A phenylalanine sat on a loop of the target, offering its aromatic ring to a binder, with acidic side chains and a leucine-bearing strand filling out the site. That target was GDP-mannose pyrophosphatase from Thermodesulfobacteriota, possibly just one domain of it.

The target sequence: MPKKWKLKKSTPLNDYRIFSTKKKSSVSTKDGAVHDFYVVDAPDWVNIIAVTPVGEIVLIKQFRHGTGEVTLEIPGGMVDLGESPVQCARRELLEETGFTSSRWEQIGCVRPNPAFMSNSCYTFLASGCELTSEPSFDTTEDIETLLVSPQEIKRYIREGIIDHCIVIAAFGFYFFGD

The starting design, a 78-residue minibinder: MSVKKLLKKFKKELKKLEKKAKKKGSSEKNKRFVRWLLRQVNHALKKDSEAVQEFYADFLPKFIAKLKKSIEKEEKKK

A model of the two together, with the target as the first chain:
Amino acid sequence: MPKKWKLKKSTPLNDYRIFSTKKKSSVSTKDGAVHDFYVVDAPDWVNIIAVTPVGEIVLIKQFRHGTGEVTLEIPGGMVDLGESPVQCARRELLEETGFTSSRWEQIGCVRPNPAFMSNSCYTFLASGCELTSEPSFDTTEDIETLLVSPQEIKRYIREGIIDHCIVIAAFGFYFFGD
Amino acid sequence: MSVKKLLKKFKKELKKLEKKAKKKGSSEKNKRFVRWLLRQVNHALKKDSEAVQEFYADFLPKFIAKLKKSIEKEEKKK
């Protein structure tokens, strides 16, 4: 059974607004030596599987600076200070798409990358979604909203049209949940 | 009128508003708003499901009216 290393010291490095870096000095369980590991602190994330009364699911298209490409995703974002994950999910769905729901359920939680990231991503199901306002246009990015059938989503995942791993994990909770 | 014909009518109206917004130097907010509405209409027109098209057709008149008022308000302030 692998043993947990003992954290000796955590040293802040740089702050990049949406994440920060730090160095963790930890004691090896094998030889007792101290080793340094570099990690990313990020706020928790949410994403939302939003389903309309006609059974279609809200997707978004958005440019992602990490890949330099437009990615097909579900609505989501970072949890703000003083905000619960479900409050964040309601806010992000409305801001990005204009959809709202009176029926919310957390259906999953994943670790984006436990090898070097400290955060969690909470997946919510929003049922009976209605379009109640235009999305917020004061963001720096243009977000396209579209409705897609569950069968189209399964095809998009199979064919690699949806390739964002956190989005695929969210649909794992939706399609294979009890 | 069929829901597809109604959506095409909304599309024509939105294209006129898009041209008006560009020529009158409307705010970036209103230019983004008309573009967003055109994306919704175009997306709805690509669907085979009449129920999906009806879902879009039900909400579009409200937002088209809101856009018209916003553009007119900006023109009067200029």
């Amino acid at each position: 059974m692998p043993k947990k290393w003992k954290l000796k010291k955590s040293t802040p490095l740089n702050d990049y607004r949406i994440f920060s870096t730090k160095k963790k000095s930890s004691v090896s369980t094998k030889d007792g030596a101290v080793h340094d590991f570099y990690v990313v602190d990020a706020p928790d994330w949410v994403n939302i599987i939003a389903v309309t009364p006609v059974g279609e699911i809200v997707l978004i298209k958005q440019f992602r600076h990490g890949t330099g490409e437009v990615t097909l995703e579900i609505p989501g974002g970072m949890v703000d200070l003083g905000e619960s994950p479900v409050q964040c999910a309601r806010r992000e769905l409305l801001e990005e798409t204009g959809f709202t729901s009176s029926r919310w359920e957390q259906i999953g939680c994943v670790r984006p990358n436990p090898a070097f990231m400290s955060n969690s991503c909470y997946t919510f199901l929003a049922s009976g979604c209605e379009l109640t306002s235009e999305p917020s246009f004061d963001t720096t990015e243009d977000i396209e909203t579209l409705l897609v059938s569950p069968q189209e989503i399964k095809r998009y995942i199979r064919e690699g049209i949806i390739d964002h791993c956190i989005v695929i994990a969210a649909f794992g909770f939706y399609f294979f949940g009890d | 009128m069929s829901v597809k014909k109604l959506l095409k009518k909304f599309k024509k109206e939105l294209k006129k508003l898009e041209k008006k917004a560009k020529k009158k130097g409307s705010s970036e907010k209103n230019k983004r708003f008309v573009r967003w509405l055109l994306r919704q209409v175009n997306h709805a027109l690509k669907k085979d499901s009449e129920a999906v098209q009806e879902f879009y057709a039900d909400f579009l008149p409200k937002f088209i009216a809101k856009l018209k008022k916003s553009i007119e308000k900006e023109e009067k302030k200029k």

All structures and outcomes here were computed predictions, and real binding may differ.

The binder met the target with its second and third helices and the loop between them. Each variant was built on the leading design at the time, called the reference, and compared with it. Mutations always refer to the binder.

## Positions 47 and 56

The first variant was K47E+Y56F. In the binder's loop, Lys47 had formed salt bridges with the target's Glu56 and Glu152 and a hydrogen bond to the backbone of Leu147. Tyr56, on the binder's third helix, had rested against that same leucine.

The modelled interface deteriorated sharply, and the starting design remained the reference. The binder could no longer be placed reliably. A negative charge facing glutamates was a plausible cause, but its effect could not be separated from the loss of the tyrosine hydroxyl.

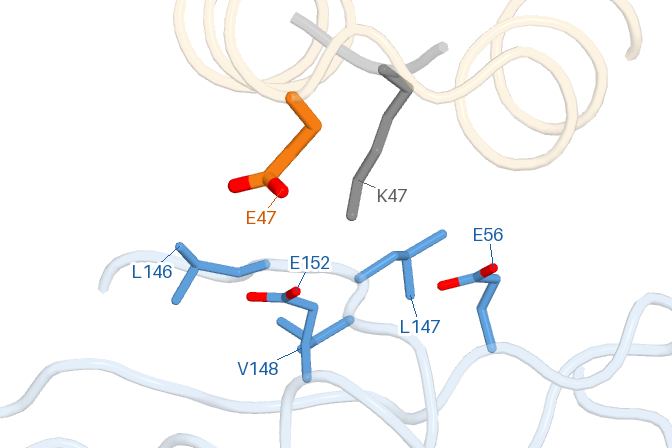
K47E near the target's Glu56, Leu147 and Glu152, with the old side chain in gray, the new one in orange and target residues in blue. Here and below, any dashes link polar atoms that lie close in one sampled model; some don't hold up in repeat predictions, and the text doesn't count them.

## Tyrosine at 52

V52Y replaced a third-helix valine that had leaned on the target's Glu56.

The modelled interface deteriorated, so the valine stayed. The tyrosine touched the target's Glu56 and Val54 and hydrogen-bonded to the Val54 backbone, while the binder's Lys47 lost its bridge to Glu152. The larger side chain may have been awkward here despite its added contacts.

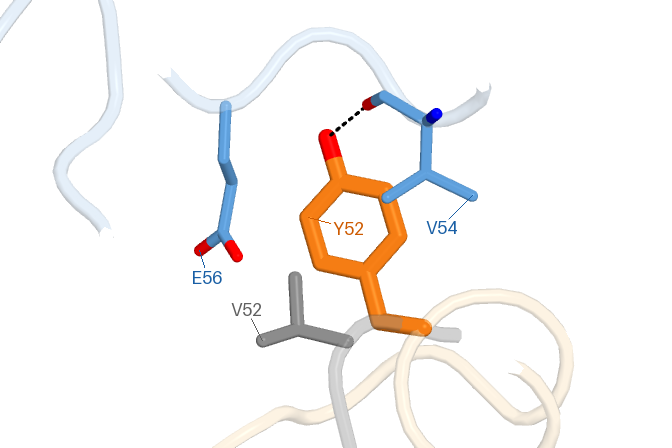
V52Y beside the target's Val54 and Glu56.

## Leucine at 55

Further along the third helix, Phe55 had lain against the target's Thr52, Phe99 and Leu147. The mutation was F55L.

This improved the modelled interface and became the reference. Of those partners, the leucine kept only Thr52. The binder also lost the bridge from Lys47 to the target's Glu152 and a hydrogen bond from Lys62 to the Thr132 backbone. The contacts did not explain the gain, though a smaller hydrophobic side chain may have let the helix sit more comfortably.

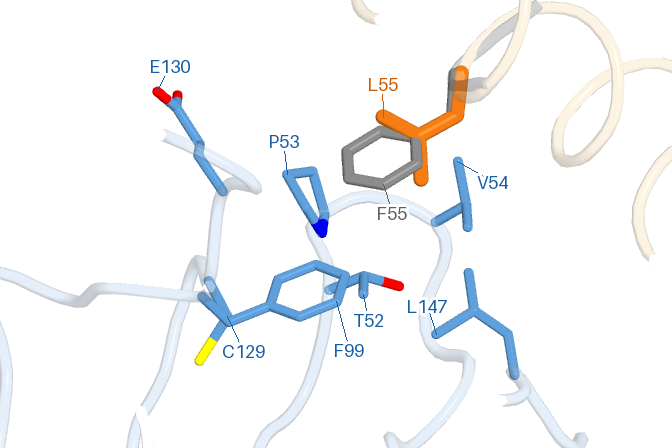
F55L among the target's Thr52, Phe99 and Leu147.

## Positions 56 and 59

Y56L+F59Y altered neighboring turns of the third helix, where Tyr56 had touched the target's Leu147 and Phe59 its Leu131.

A large deterioration of the modelled interface followed, and both mutations were discarded. No dependable arrangement of the complex emerged. Removing a ring at 56 or bringing a hydroxyl into a hydrophobic contact at 59 could each have been responsible.

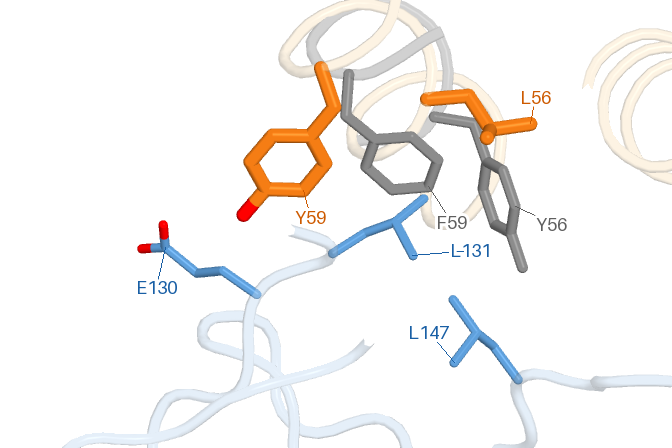
Y56L+F59Y with the target's Glu130, Leu131 and Leu147.

## Positions 51 and 63

A51W+F63T enlarged one third-helix residue and shrank another. Ala51 had only grazed the target's Val54, whereas Phe63 had covered the loop stretch of Leu131, Thr132 and Ser133.

The modelled interface deteriorated severely, leaving the reference as it was. Again the binder's position was uncertain. The tryptophan might have lacked room, or the threonine might have left the loop uncovered, and the pair could not distinguish these possibilities.

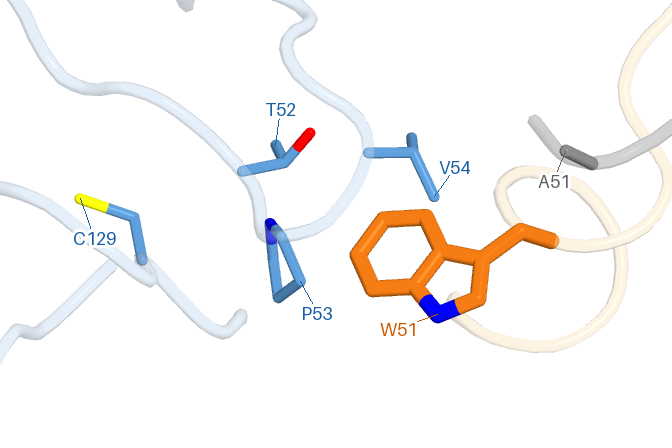
A51W near the target's Thr52, Pro53 and Val54.

## Tryptophan at 55

L55W put the largest aromatic side chain where the binder's Leu55 had touched the target's Thr52.

The modelled interface deteriorated, and leucine was retained. The tryptophan reached the target's Thr52, Val54, Phe99 and Leu147. The binder's Lys47 regained Glu152, and its Gln40 bonded to the Thr145 backbone. However, the binder's His43 traded its hydrogen bond to the Leu147 backbone for one to Glu144, suggesting that the extra bulk had shifted the binder along this strand.

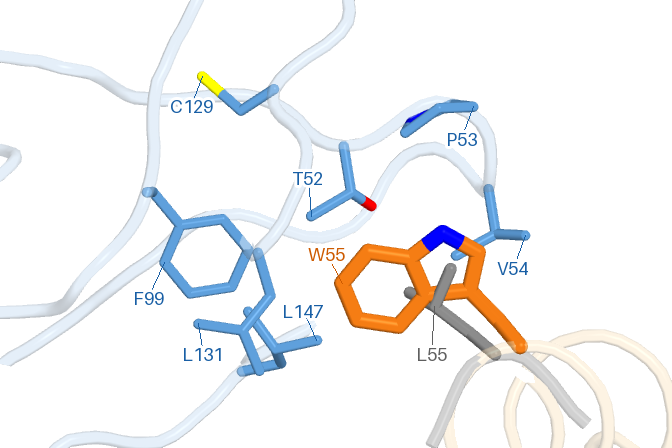
L55W among the target's Thr52, Val54, Phe99 and Leu147.

## Positions 29 and 32

K29R+R32K swapped basic residues on the second helix. Lys29 had just brushed the target's Phe137, while Arg32 had lain against it and hydrogen-bonded to the backbones of Phe137 and Thr139.

With this pair the modelled interface improved, and both mutations entered the reference. Arg29 rested on the target's Phe137 and formed a salt bridge with Glu134. Lys32 kept its contacts with Phe137 but not the bond to Thr139. Arginine's long reach and flat, charged tip could suit a ring beside a glutamate, although neither mutation was tested alone.

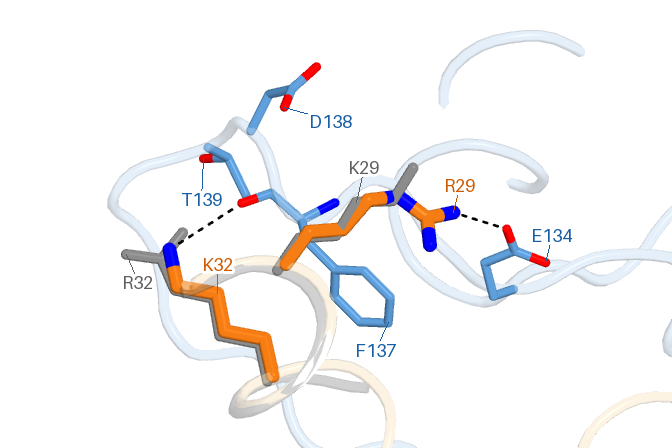
K29R+R32K around the target's Glu134, Phe137 and Thr139.

## Position 55 on the updated reference

L55W was tried again, now alongside Arg29 and Lys32. The binder's leucine had still been touching the target's Thr52.

This time the modelled interface deteriorated greatly, and Leu55 stayed. The tryptophan found the same partners as before, and the binder's His43 again left the Leu147 backbone for Glu144. The binder's Ala51 also lost contact with the target's Val54, and its Lys62 lost a hydrogen bond to the Leu131 backbone. The repetition supported the idea that this ring displaced neighboring interactions.

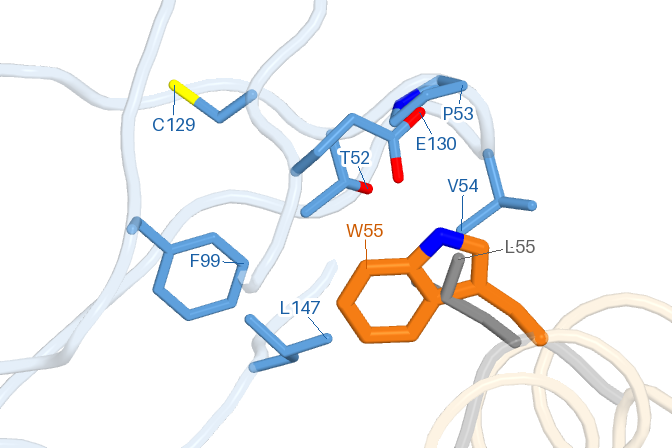
L55W on the updated reference, with the target's Thr52, Val54, Phe99 and Leu147.

## Asparagine at 66

K66N removed a third-helix lysine that had lain along the target's Glu134 and formed a salt bridge with it.

The result was a steep deterioration of the modelled interface, so the lysine was kept. The asparagine made no lasting contact, and the binder's Lys62 let go of the target's Leu131 backbone. A short, neutral side chain probably offered neither the reach nor the charge that this glutamate favored.

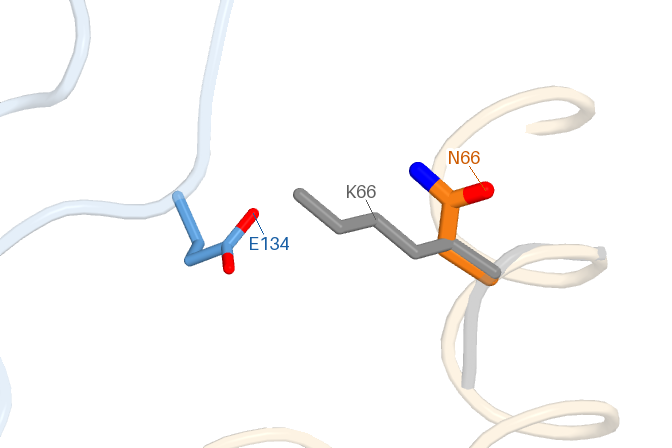
K66N opposite the target's Glu134.

## Arginine at 47

K47R preserved the charge of the loop lysine, which had bridged to the target's Glu56 and hydrogen-bonded to the Leu147 backbone.

The modelled interface deteriorated, and the mutation was dropped. Arginine formed salt bridges with the target's Glu56 and Glu152 but gave up the backbone bond. Positive charge alone was apparently insufficient, and lysine's compact tip may have fitted the strand better.

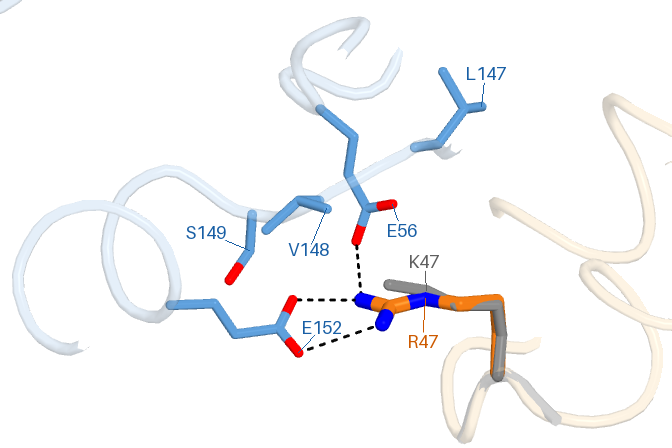
K47R with the target's Glu56, Leu147 and Glu152.

## Tryptophan at 33

On the second helix, Phe33 had nestled against the target's Glu134 and Phe137. The variant carried F33W.

The modelled interface deteriorated markedly, and the reference held. Tryptophan touched the same residues, but the binder's Lys66 no longer lay along Glu134, and its Lys62 lost the bond to the Leu131 backbone. The wider ring may have disturbed how the third helix met this target loop.

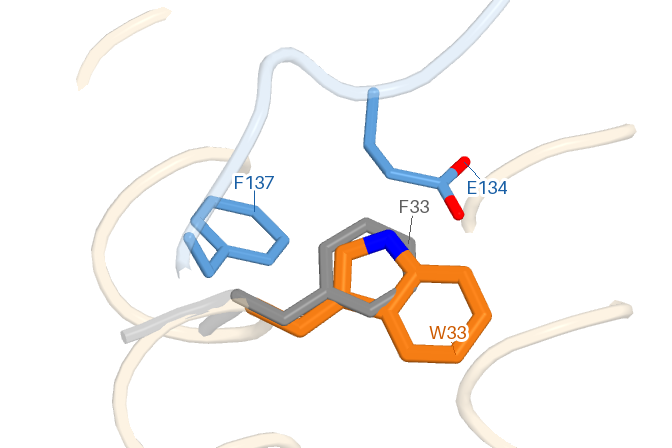
F33W against the target's Glu134 and Phe137.

## Tryptophan at 59

F59W enlarged a third-helix phenylalanine whose partner had been the target's Leu131.

Here the modelled interface improved, making this variant the reference. The tryptophan spread across the target's Phe99, Glu130, Leu131 and Leu147 and hydrogen-bonded to Glu130. The binder's His43 gained contact with Leu147, and its Leu55 moved from the target's Thr52 to Val54. This patch seemed to have room for an indole and a partner for its NH group, though that did not establish that either caused the gain.

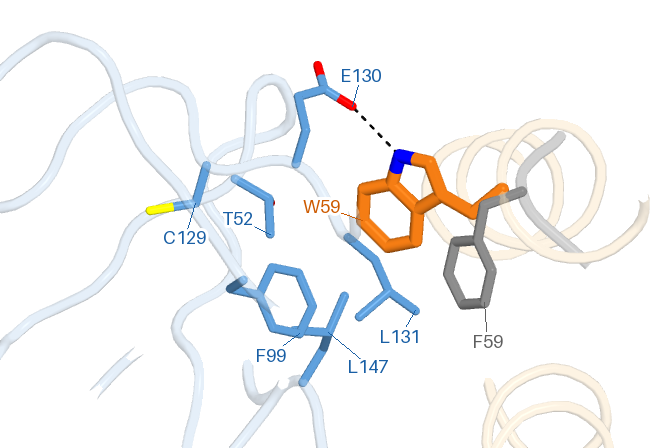
F59W among the target's Phe99, Glu130, Leu131 and Leu147.

## Arginine at 52

V52R introduced a positive charge where the binder's valine had rested on the target's Glu56.

The modelled interface deteriorated by a wide margin, and valine remained. The arginine kept that contact and added a salt bridge with Glu56, so the contacts left the result unexplained. Together with the tyrosine variant, it suggested that this position preferred a compact side chain.

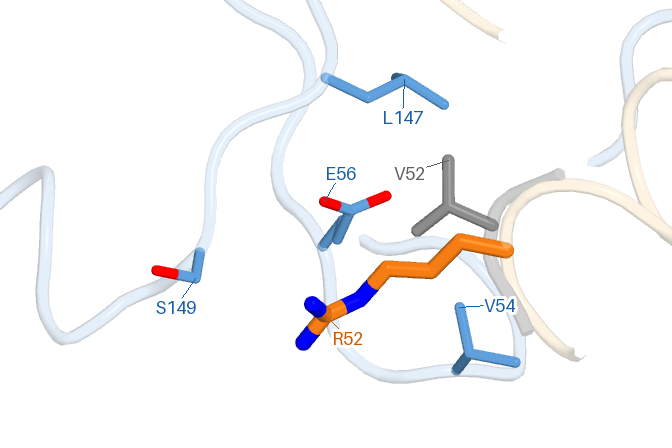
V52R near the target's Val54, Glu56 and Leu147.

## Leucine at 40

Q40L changed a second-helix glutamine that had only skimmed the target's Thr145.

The modelled interface was essentially unchanged, and the mutation was not adopted. Leucine made glancing contact with the target's Leu131 and Thr145. The binder's Arg39 came to rest on Glu144, while its His43 stopped leaning on Leu147. Position 40 was probably too loosely engaged for its polarity to matter much.

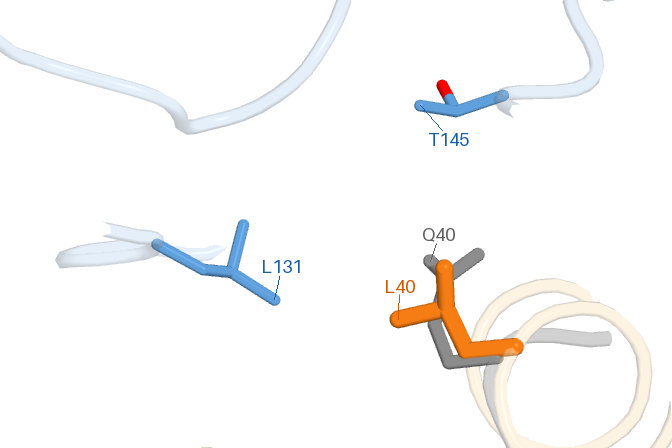
Q40L near the target's Leu131 and Thr145.

## Aspartate at 62

K62D reversed a charge on the third helix. The lysine had hydrogen-bonded to the target's Leu131 backbone and touched Thr132.

The modelled interface held about level, and the reference kept its lysine. The aspartate had no persistent partner, so the lysine's contacts appeared dispensable. Their loss in earlier variants was therefore more likely a sign of movement than the cause of deterioration.

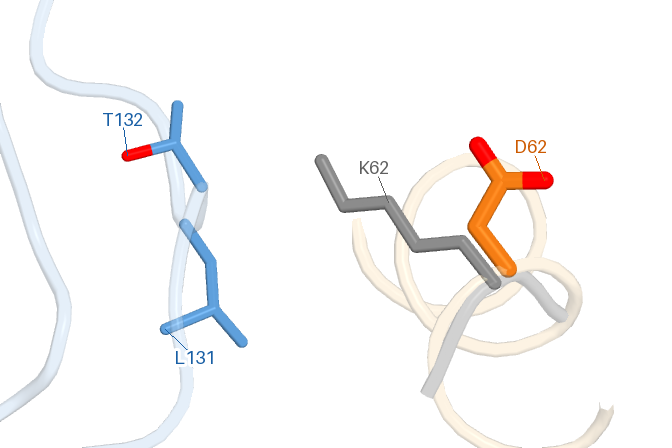
K62D beside the target's Leu131 and Thr132.

## Phenylalanine at 47

K47F placed a ring in the binder's loop, replacing the lysine that had linked the target's Glu56 and the Leu147 backbone.

A plain deterioration of the modelled interface ruled it out. The phenylalanine lay against Leu147 but could form neither polar interaction. Like arginine, it lacked the backbone hydrogen bond, which pointed to that bond as part of lysine's value.

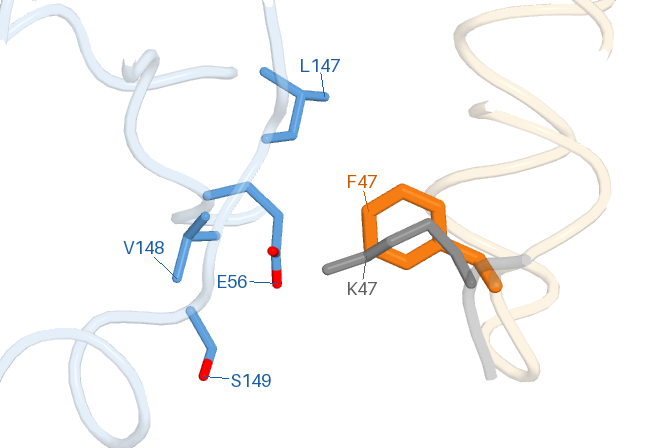
K47F with the target's Glu56 and Leu147.

## Valine at 59

W59V cut back the tryptophan that had spanned the target's Phe99, Glu130, Leu131 and Leu147 and hydrogen-bonded to Glu130.

The modelled interface stayed much the same, and tryptophan remained in the reference. Valine touched only Leu131, but the binder's Leu55 picked up the target's Thr52 and Leu147, and its Lys62 switched its hydrogen bond to the Thr132 backbone. Neighbors may have compensated. Tryptophan's broad contacts were evidently not required, which left its advantage over phenylalanine without a simple explanation.

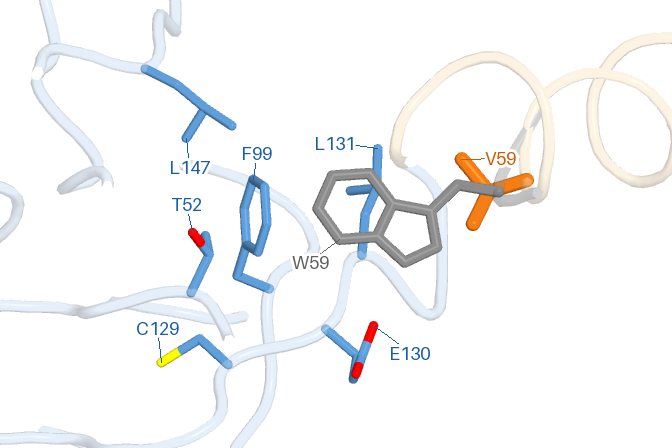
W59V among the target's Phe99, Glu130, Leu131 and Leu147.

## What the target favored

The best design overall carried K29R+R32K+F55L+F59W. Its modelled interface was greatly improved over the start and was predicted with confidence.

The final sequence: MSVKKLLKKFKKELKKLEKKAKKKGSSERNKKFVRWLLRQVNHALKKDSEAVQELYADWLPKFIAKLKKSIEKEEKKK

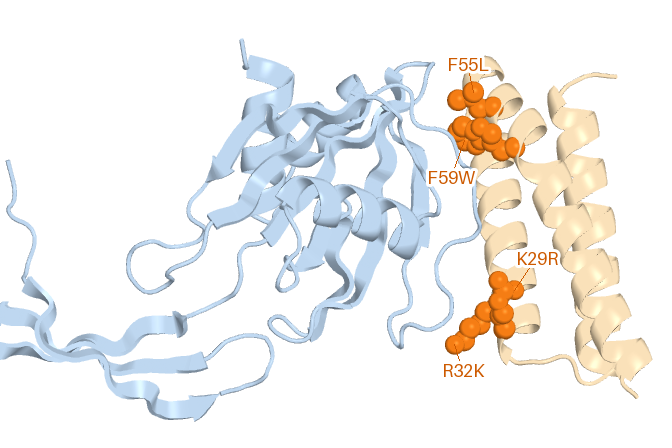
The final complex, with the target in pale blue, the binder in pale orange and side chains that differed from the start as orange spheres.

Around the target's Glu134 and Phe137, the predictions favored aromatic residues flanked by long, positive side chains. On the binder, that meant phenylalanine rather than tryptophan at 33, lysine at 66, and Arg29 and Lys32 as a pair. The binder's Trp36 also covered this loop and its Arg39 bridged to Asp142, but neither was varied.

At the target's Glu56 and Leu147, the predictions favored a binder lysine at 47, able to reach both the acid and the backbone, with His43 bonding to that backbone too. On the third helix they favored compact valine at 52, leucine at 55, and a hydrophobic residue facing the target's Leu131 at 59, where tryptophan and valine did comparably. The binder's Ala51, Tyr56 and Phe63 were changed only in unsuccessful pairs, so keeping them was the cautious choice. Positions 40 and 62 tolerated the substitutions tried.

The predictions argued against extra bulk at binder positions 33, 52 and 55, and against replacing the lysines at 47 and 66, even where a substitute offered more contacts.